Q: The target is a PD(D/E)XK endonuclease domain-containing protein from Halobacteria: MKVGLSVSVPFGDSDRYDLLVDDYETLYRVQCKTGSWVNGSIRFNLYSSTVEESGRVDTDYTPDEIDAYAVYSPKTEHVYWVPIGDTGNGEMRLRVEDPHPKAPKSRINWAEEYRLTEQII

The starting binder is a nanobody: EVQLVESGGGVVQPGGSLRLSCVASRIDSLSATMAWYRQTPGNQRDWLATIFRRGSPKYADSVKGRFTVSRDNAKNTVYLQMNSLRPEDTALYYCRDHLRDYWGQGTLVTVSS

How does it sit?

A: Structures and binding outcomes here all come from prediction, not measurement. Numbering is sequential along each chain, and residues are the binder's unless marked "target".

In CDR3, His98 and Leu99 cover target Tyr28, Trp81 and Tyr114, flanked by Arg96 and Arg100. Framework Tyr37 and Trp47 meet target helix residue Glu113, while CDR2 lies along the target's C-terminal stretch.

Q: After Ser29 to Asn, Arg53 to Glu and Arg100 to Thr, does binding go down?

A: Yes, predicted binding falls sharply. Arg100 hydrogen-bonds to target Thr26 and rests against target Tyr28, while the other two only graze the surface. Threonine may be too short, but no reliable pose emerges.

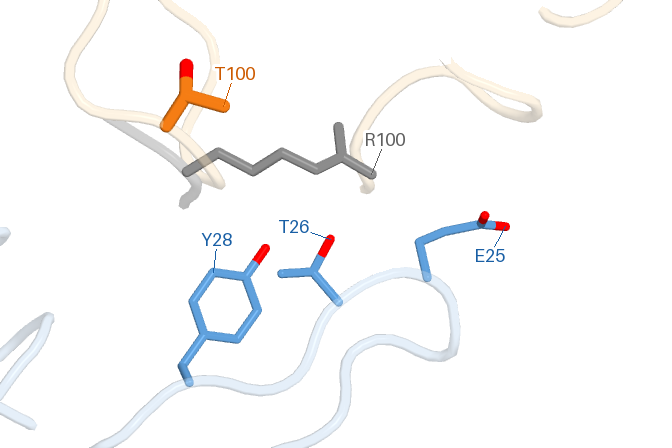
Arg100 to Thr near target Thr26 and Tyr28, with the old side chain gray, the new orange and the target blue. In every panel, a dashed line is a polar contact in that particular model; the discussion ignores those that don't recur across predictions.

Q: Do Leu30 to Tyr and Arg96 to Met weaken or strengthen the association?

A: They greatly weaken it in the prediction, leaving placement uncertain. Leu30 has no stable contact, so the likelier cost is Arg96's salt bridge to target Asp86, which methionine cannot make.

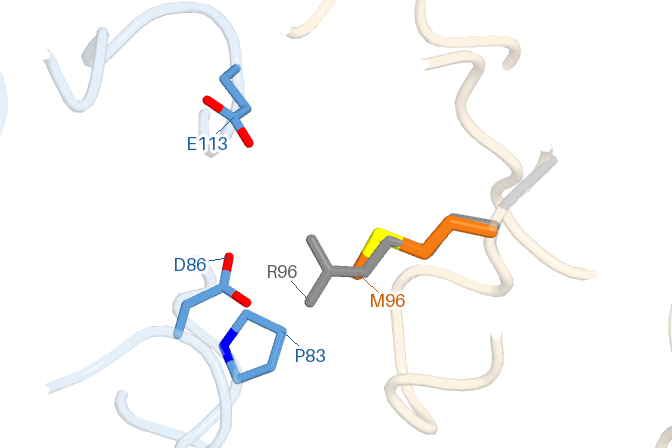
Arg96 to Met near target Asp86.

Q: How's binding affected by Lys58 to His and His98 to Ile?

A: Positively, as modelled, and this candidate becomes the parent for further mutations. His58 hydrogen-bonds to target Arg115, possibly relieving repulsion from lysine. Ile98 only brushes target Trp81, where histidine packs against it. The pose also shifts, so neither mutation gets sole credit.

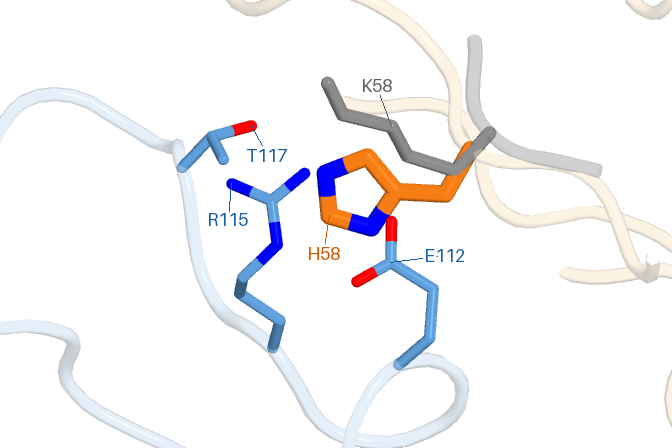
Lys58 to His near target Glu112 and Arg115.

Q: After Arg54 to Asn, Leu99 to Gln and Asp101 to Trp, does binding drop?

A: Yes, predicted binding plunges, with no dependable pose. In the parent, Arg54 touches target Val3, Leu99 covers target Tyr28 and Trp81, and Asp101 meets target Pro83. Polar glutamine may suit those rings poorly, and tryptophan may crowd the proline.

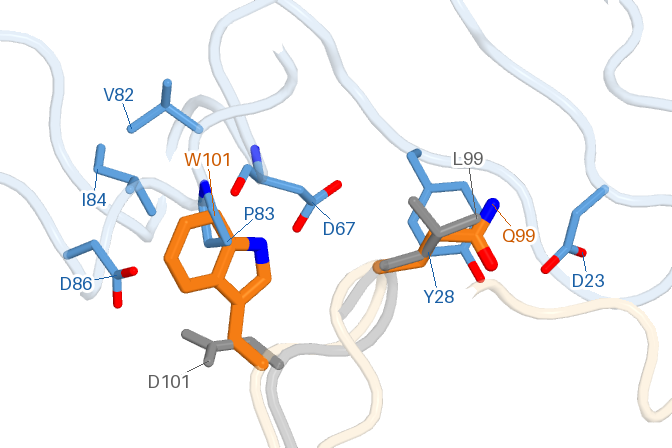
Leu99 to Gln and Asp101 to Trp near target Tyr28 and Pro83.

Q: Do Ser31 to Arg and Arg100 to Lys weaken or strengthen binding?

A: Neither, by prediction, so the parent stays. Lys100 trades the hydrogen bond to target Thr26 for salt bridges to target Asp23 and Glu25, suggesting that either long cation suits this acidic loop. Arg31 finds no lasting partner.

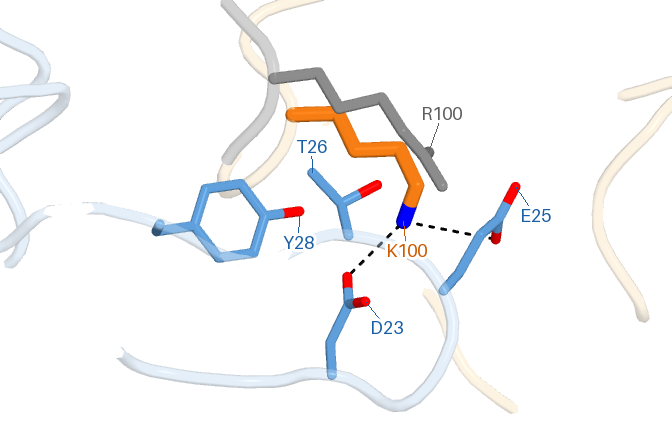
Arg100 to Lys near target Asp23, Glu25 and Thr26.

Q: How's binding affected by Ser29 to Lys, Arg53 to Lys and Ile98 to Phe?

A: Predicted binding improves, and all three carry forward. Phe98 nestles against target Trp81, Pro83 and Tyr114, plausibly filling space that isoleucine leaves. Its contribution isn't isolated: Lys29 now packs against target Glu25, and Lys53 loses a backbone hydrogen bond to target Glu118.

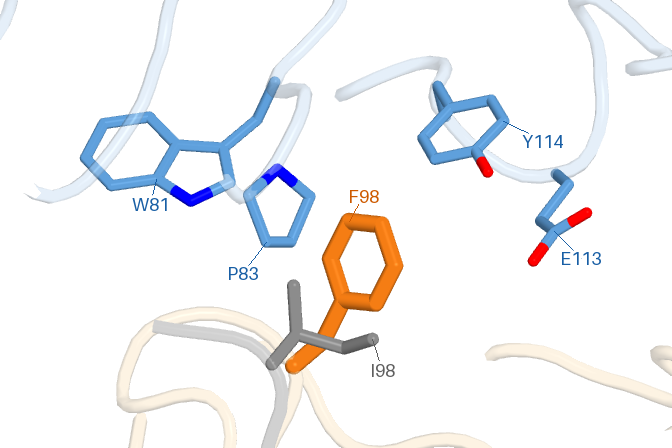
Ile98 to Phe near target Trp81, Pro83 and Tyr114.

Q: After Lys53 to Gly and Leu99 to Glu, does binding fall?

A: Yes, steeply in the prediction, and no clear pose remains. Lys53 only skims target Ile120, so placing a charge against target Tyr28 and Trp81 seems the larger problem.

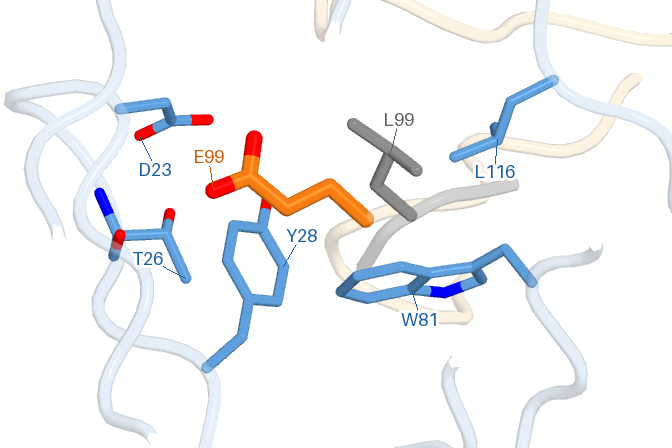
Leu99 to Glu near target Tyr28 and Trp81.

Q: Does Asp28 to Thr weaken or strengthen the association?

A: It strengthens the modelled association, giving a new parent. Thr28 in CDR1 lightly touches target Glu25, whereas aspartate has no steady partner. Arg100 gains a salt bridge to target Asp23, though Lys29 loses its packing. Removing negative charge near this acidic loop probably helps.

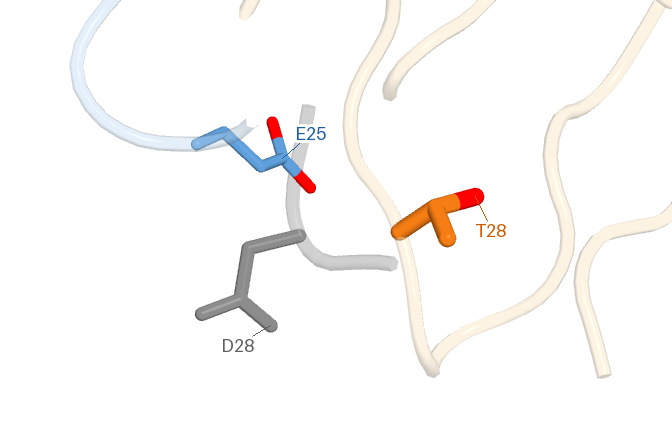
Asp28 to Thr near target Glu25.

Q: How's binding affected by Thr33 to Ile and His58 to Lys?

A: Hardly at all, as computed, and the parent stays. Either residue at 33 just grazes target Leu116. Lys58 hydrogen-bonds to the backbone of target Glu112 and Arg115, perhaps offsetting lost contacts, so histidine isn't clearly superior.

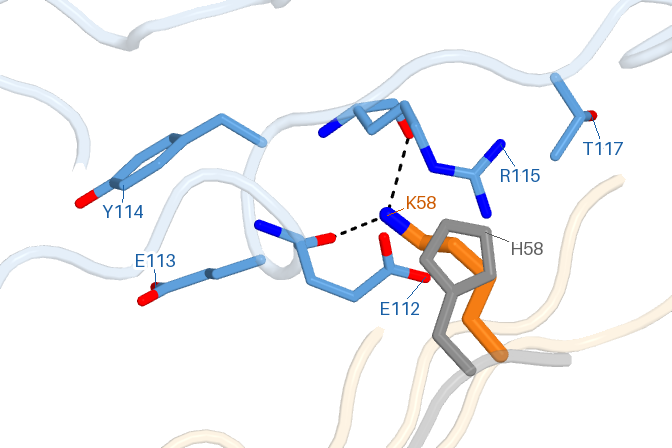
His58 to Lys near target Glu112 and Arg115.

Q: After Thr50 to Ile and Leu99 to Asn, does binding go down?

A: Yes, predicted binding drops heavily, without a trustworthy pose. Thr50 scarcely reaches target Glu113, while small, polar asparagine probably cannot replace leucine against target Tyr28 and Trp81.

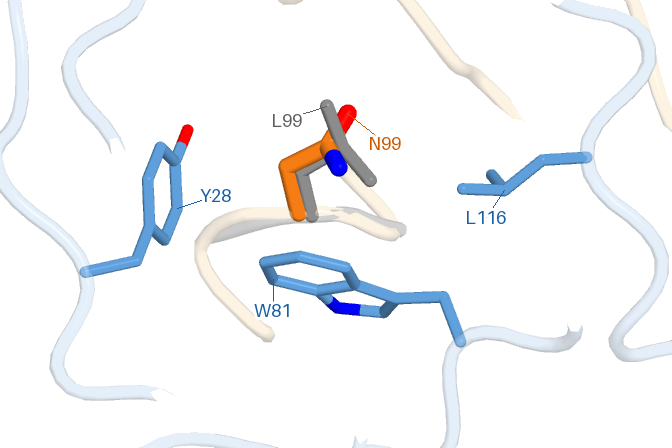
Leu99 to Asn near target Tyr28 and Trp81.

Q: Do Arg54 to His and Phe98 to Tyr weaken or strengthen binding?

A: They weaken predicted binding greatly. His54 meets target Lys2 instead of brushing target Thr117. Tyr98 keeps the ring's contacts and adds a hydrogen bond to target Trp81's backbone, while Asp101 loses its packing against target Pro83. These contacts don't explain so large a loss.

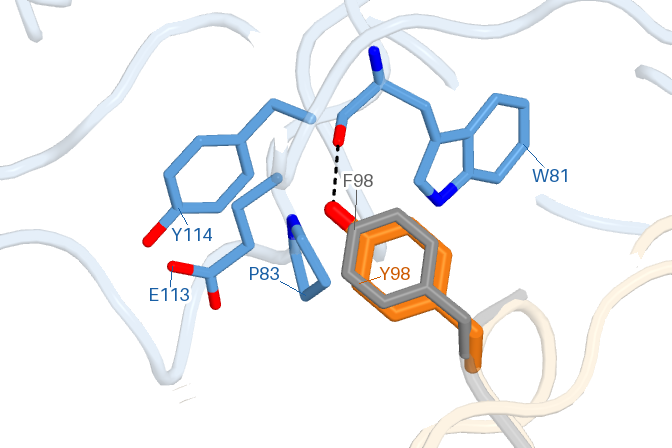
Phe98 to Tyr near target Trp81 and Pro83.

Q: How's binding affected by Lys29 to Asn and Leu99 to Ile?

A: Very negatively, as modelled. Asn29 loses a backbone hydrogen bond to target Glu25, and Arg100 loses its bond to target Thr26. Ile99 still covers target Tyr28 and Trp81, but its branching near the backbone may disturb CDR3.

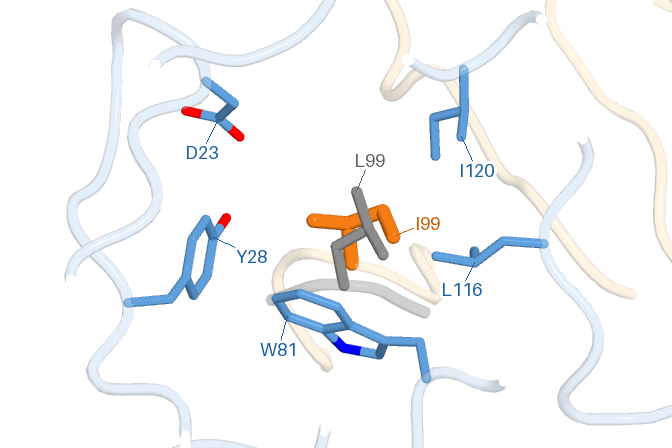
Leu99 to Ile near target Tyr28 and Trp81.

Q: After Asp101 to Gly, does binding decline?

A: Yes, predicted binding declines, despite removing a like charge near target Asp86. Packing against target Pro83 fades, the pose shifts, and Phe52 and His58 lose contacts. Glycine may leave CDR3 too flexible.

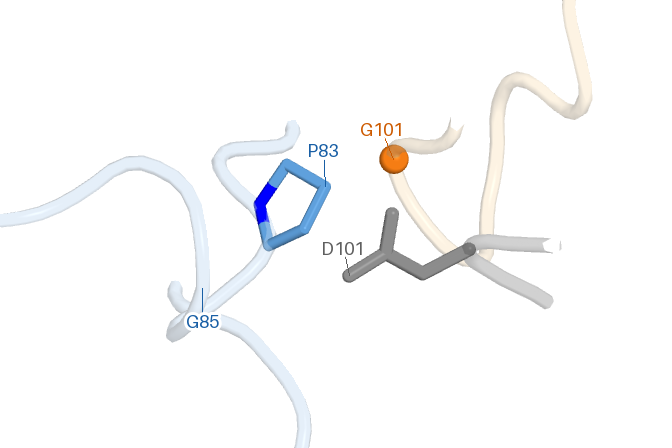
Asp101 to Gly near target Pro83 and Gly85.

Q: Do Thr33 to Ile, Phe52 to Arg and Gly55 to Arg weaken or strengthen the association?

A: They weaken the computed association. Ile33 changes little, and Arg55 gains a salt bridge to target Glu118. However, Arg52 gives up the ring's packing against target Leu116 and Thr117 and brings like charge near target Arg115, which His58 releases. Those costs may outweigh the bridge.

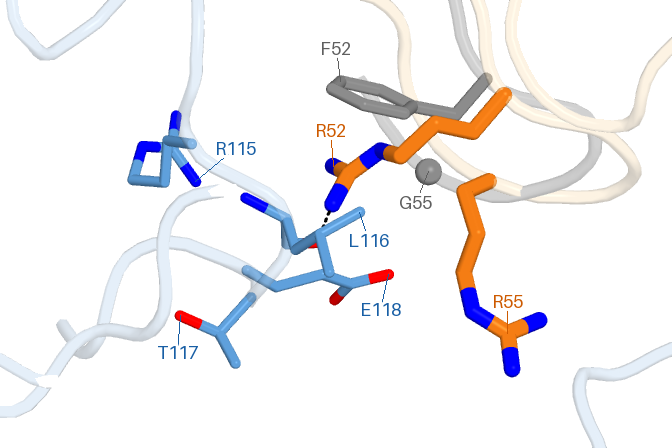
Phe52 to Arg and Gly55 to Arg near target Arg115 and Glu118.

Q: How's binding affected by Phe52 to Ile, Ser56 to Gly and Asp101 to Pro?

A: Predicted binding suffers badly. Pro101 still meets target Pro83, but Ile52 only skims the target's tail and Gly56 loses a faint contact. The binder shifts, breaking Tyr37's hydrogen bond to target Glu113 and Trp47's packing against target Glu112.

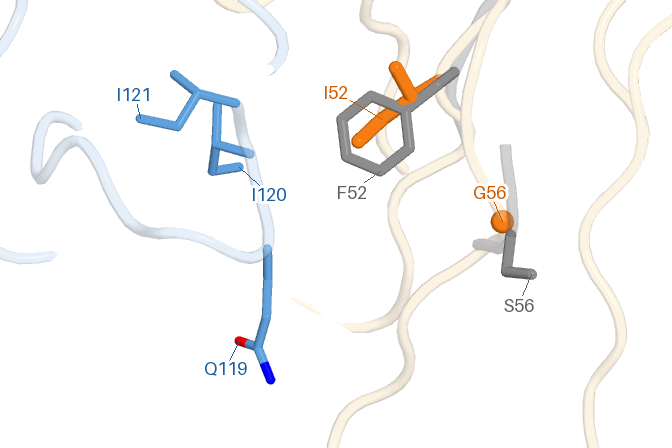
Phe52 to Ile and Ser56 to Gly with target Gln119, Ile120 and Ile121.

Q: After Leu99 to Ile and Arg100 to Asn, does binding drop?

A: Yes, sharply in the prediction, with no settled pose. Short, neutral asparagine cannot reproduce arginine's salt bridges to target Asp23 and Glu25, and isoleucine may fit the neighbouring rings less well.

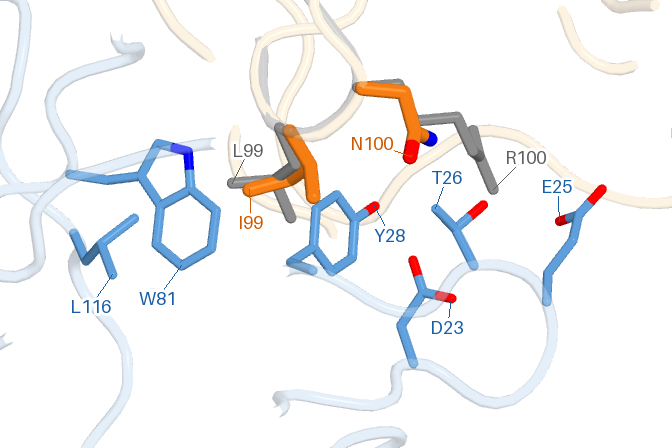
Leu99 to Ile and Arg100 to Asn near target Asp23, Glu25 and Tyr28.

Q: Do Lys29 to Pro, Arg96 to Lys and Phe98 to Leu weaken or strengthen binding?

A: They severely weaken modelled binding, leaving the pose unresolved. Proline may disrupt the backbone bond to target Glu25, lysine may pair less well with target Asp86, and leucine offers target Trp81 no ring. Their effects can't be separated.

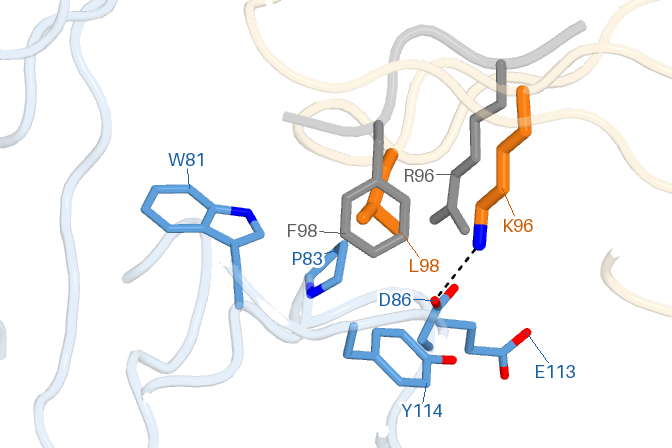
Arg96 to Lys and Phe98 to Leu with target Trp81 and Asp86.

Q: How's binding affected by Thr28 to Ile and Phe98 to Tyr?

A: Very negatively, by prediction, with no reliable placement. Thr28 is peripheral, whereas Phe98 sits among target Trp81, Pro83 and Tyr114. A second large loss involving tyrosine suggests its hydroxyl is poorly accommodated.

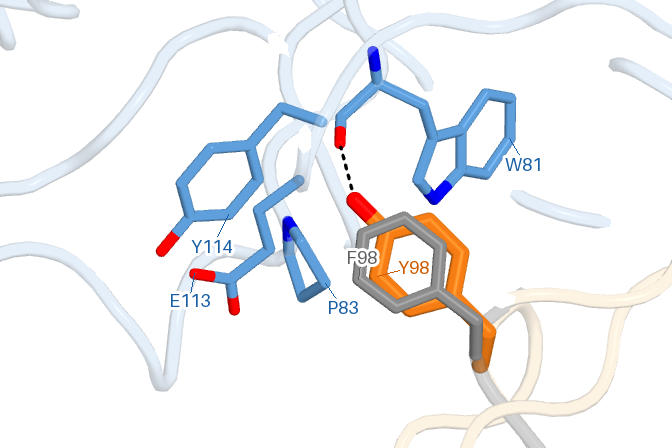
Phe98 to Tyr with target Trp81 and Tyr114.

Q: After Phe98 to Tyr and Leu99 to Ile, does binding fall?

A: Yes, predicted binding falls far, and the pose is uncertain. Both conservative mutations alter residues covering the target's aromatic patch, suggesting that exact shape matters there.

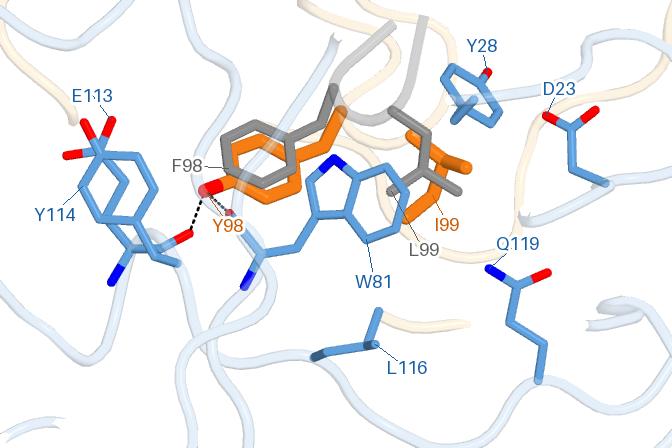
Phe98 to Tyr and Leu99 to Ile with target Tyr28, Trp81 and Tyr114.

Q: Which candidate is best overall?

A: The one combining Asp28 to Thr, Ser29 to Lys, Arg53 to Lys, Lys58 to His and His98 to Phe. It is predicted to bind far better than the start, with a confidently modelled interface: EVQLVESGGGVVQPGGSLRLSCVASRITKLSATMAWYRQTPGNQRDWLATIFKRGSPHYADSVKGRFTVSRDNAKNTVYLQMNSLRPEDTALYYCRDFLRDYWGQGTLVTVSS

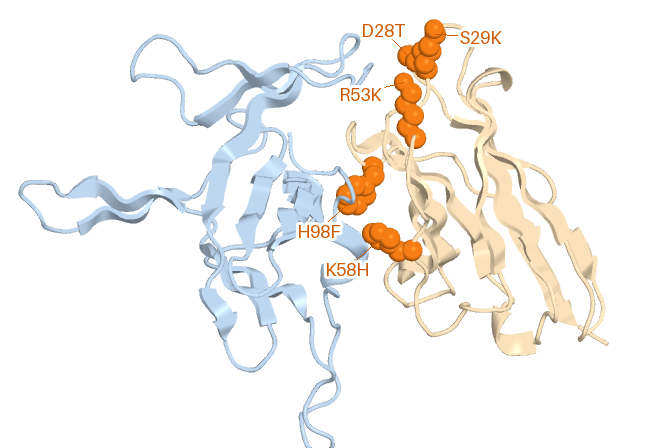
The final complex, with the target pale blue, the binder pale orange and mutated side chains as orange spheres.

Q: What does this target want from a binder?

A: The predictions favor a hydrophobic centre of Phe98 and Leu99 against target Tyr28, Trp81, Pro83 and Tyr114. Around it, they favor Arg96 opposite target Asp86, arginine or lysine at 100 by the acidic loop, and neutral threonine over aspartate at 28. Tyr37, Trp47, Phe52 and His58 hold the target's helix and following loop, with lysine also tolerated at 58.

They disfavor glycine at 101. Candidates with tyrosine at 98, isoleucine or polar residues at 99, short neutral residues at 100, or replacements for Phe52 or Arg96 also fare poorly, though always alongside other mutations.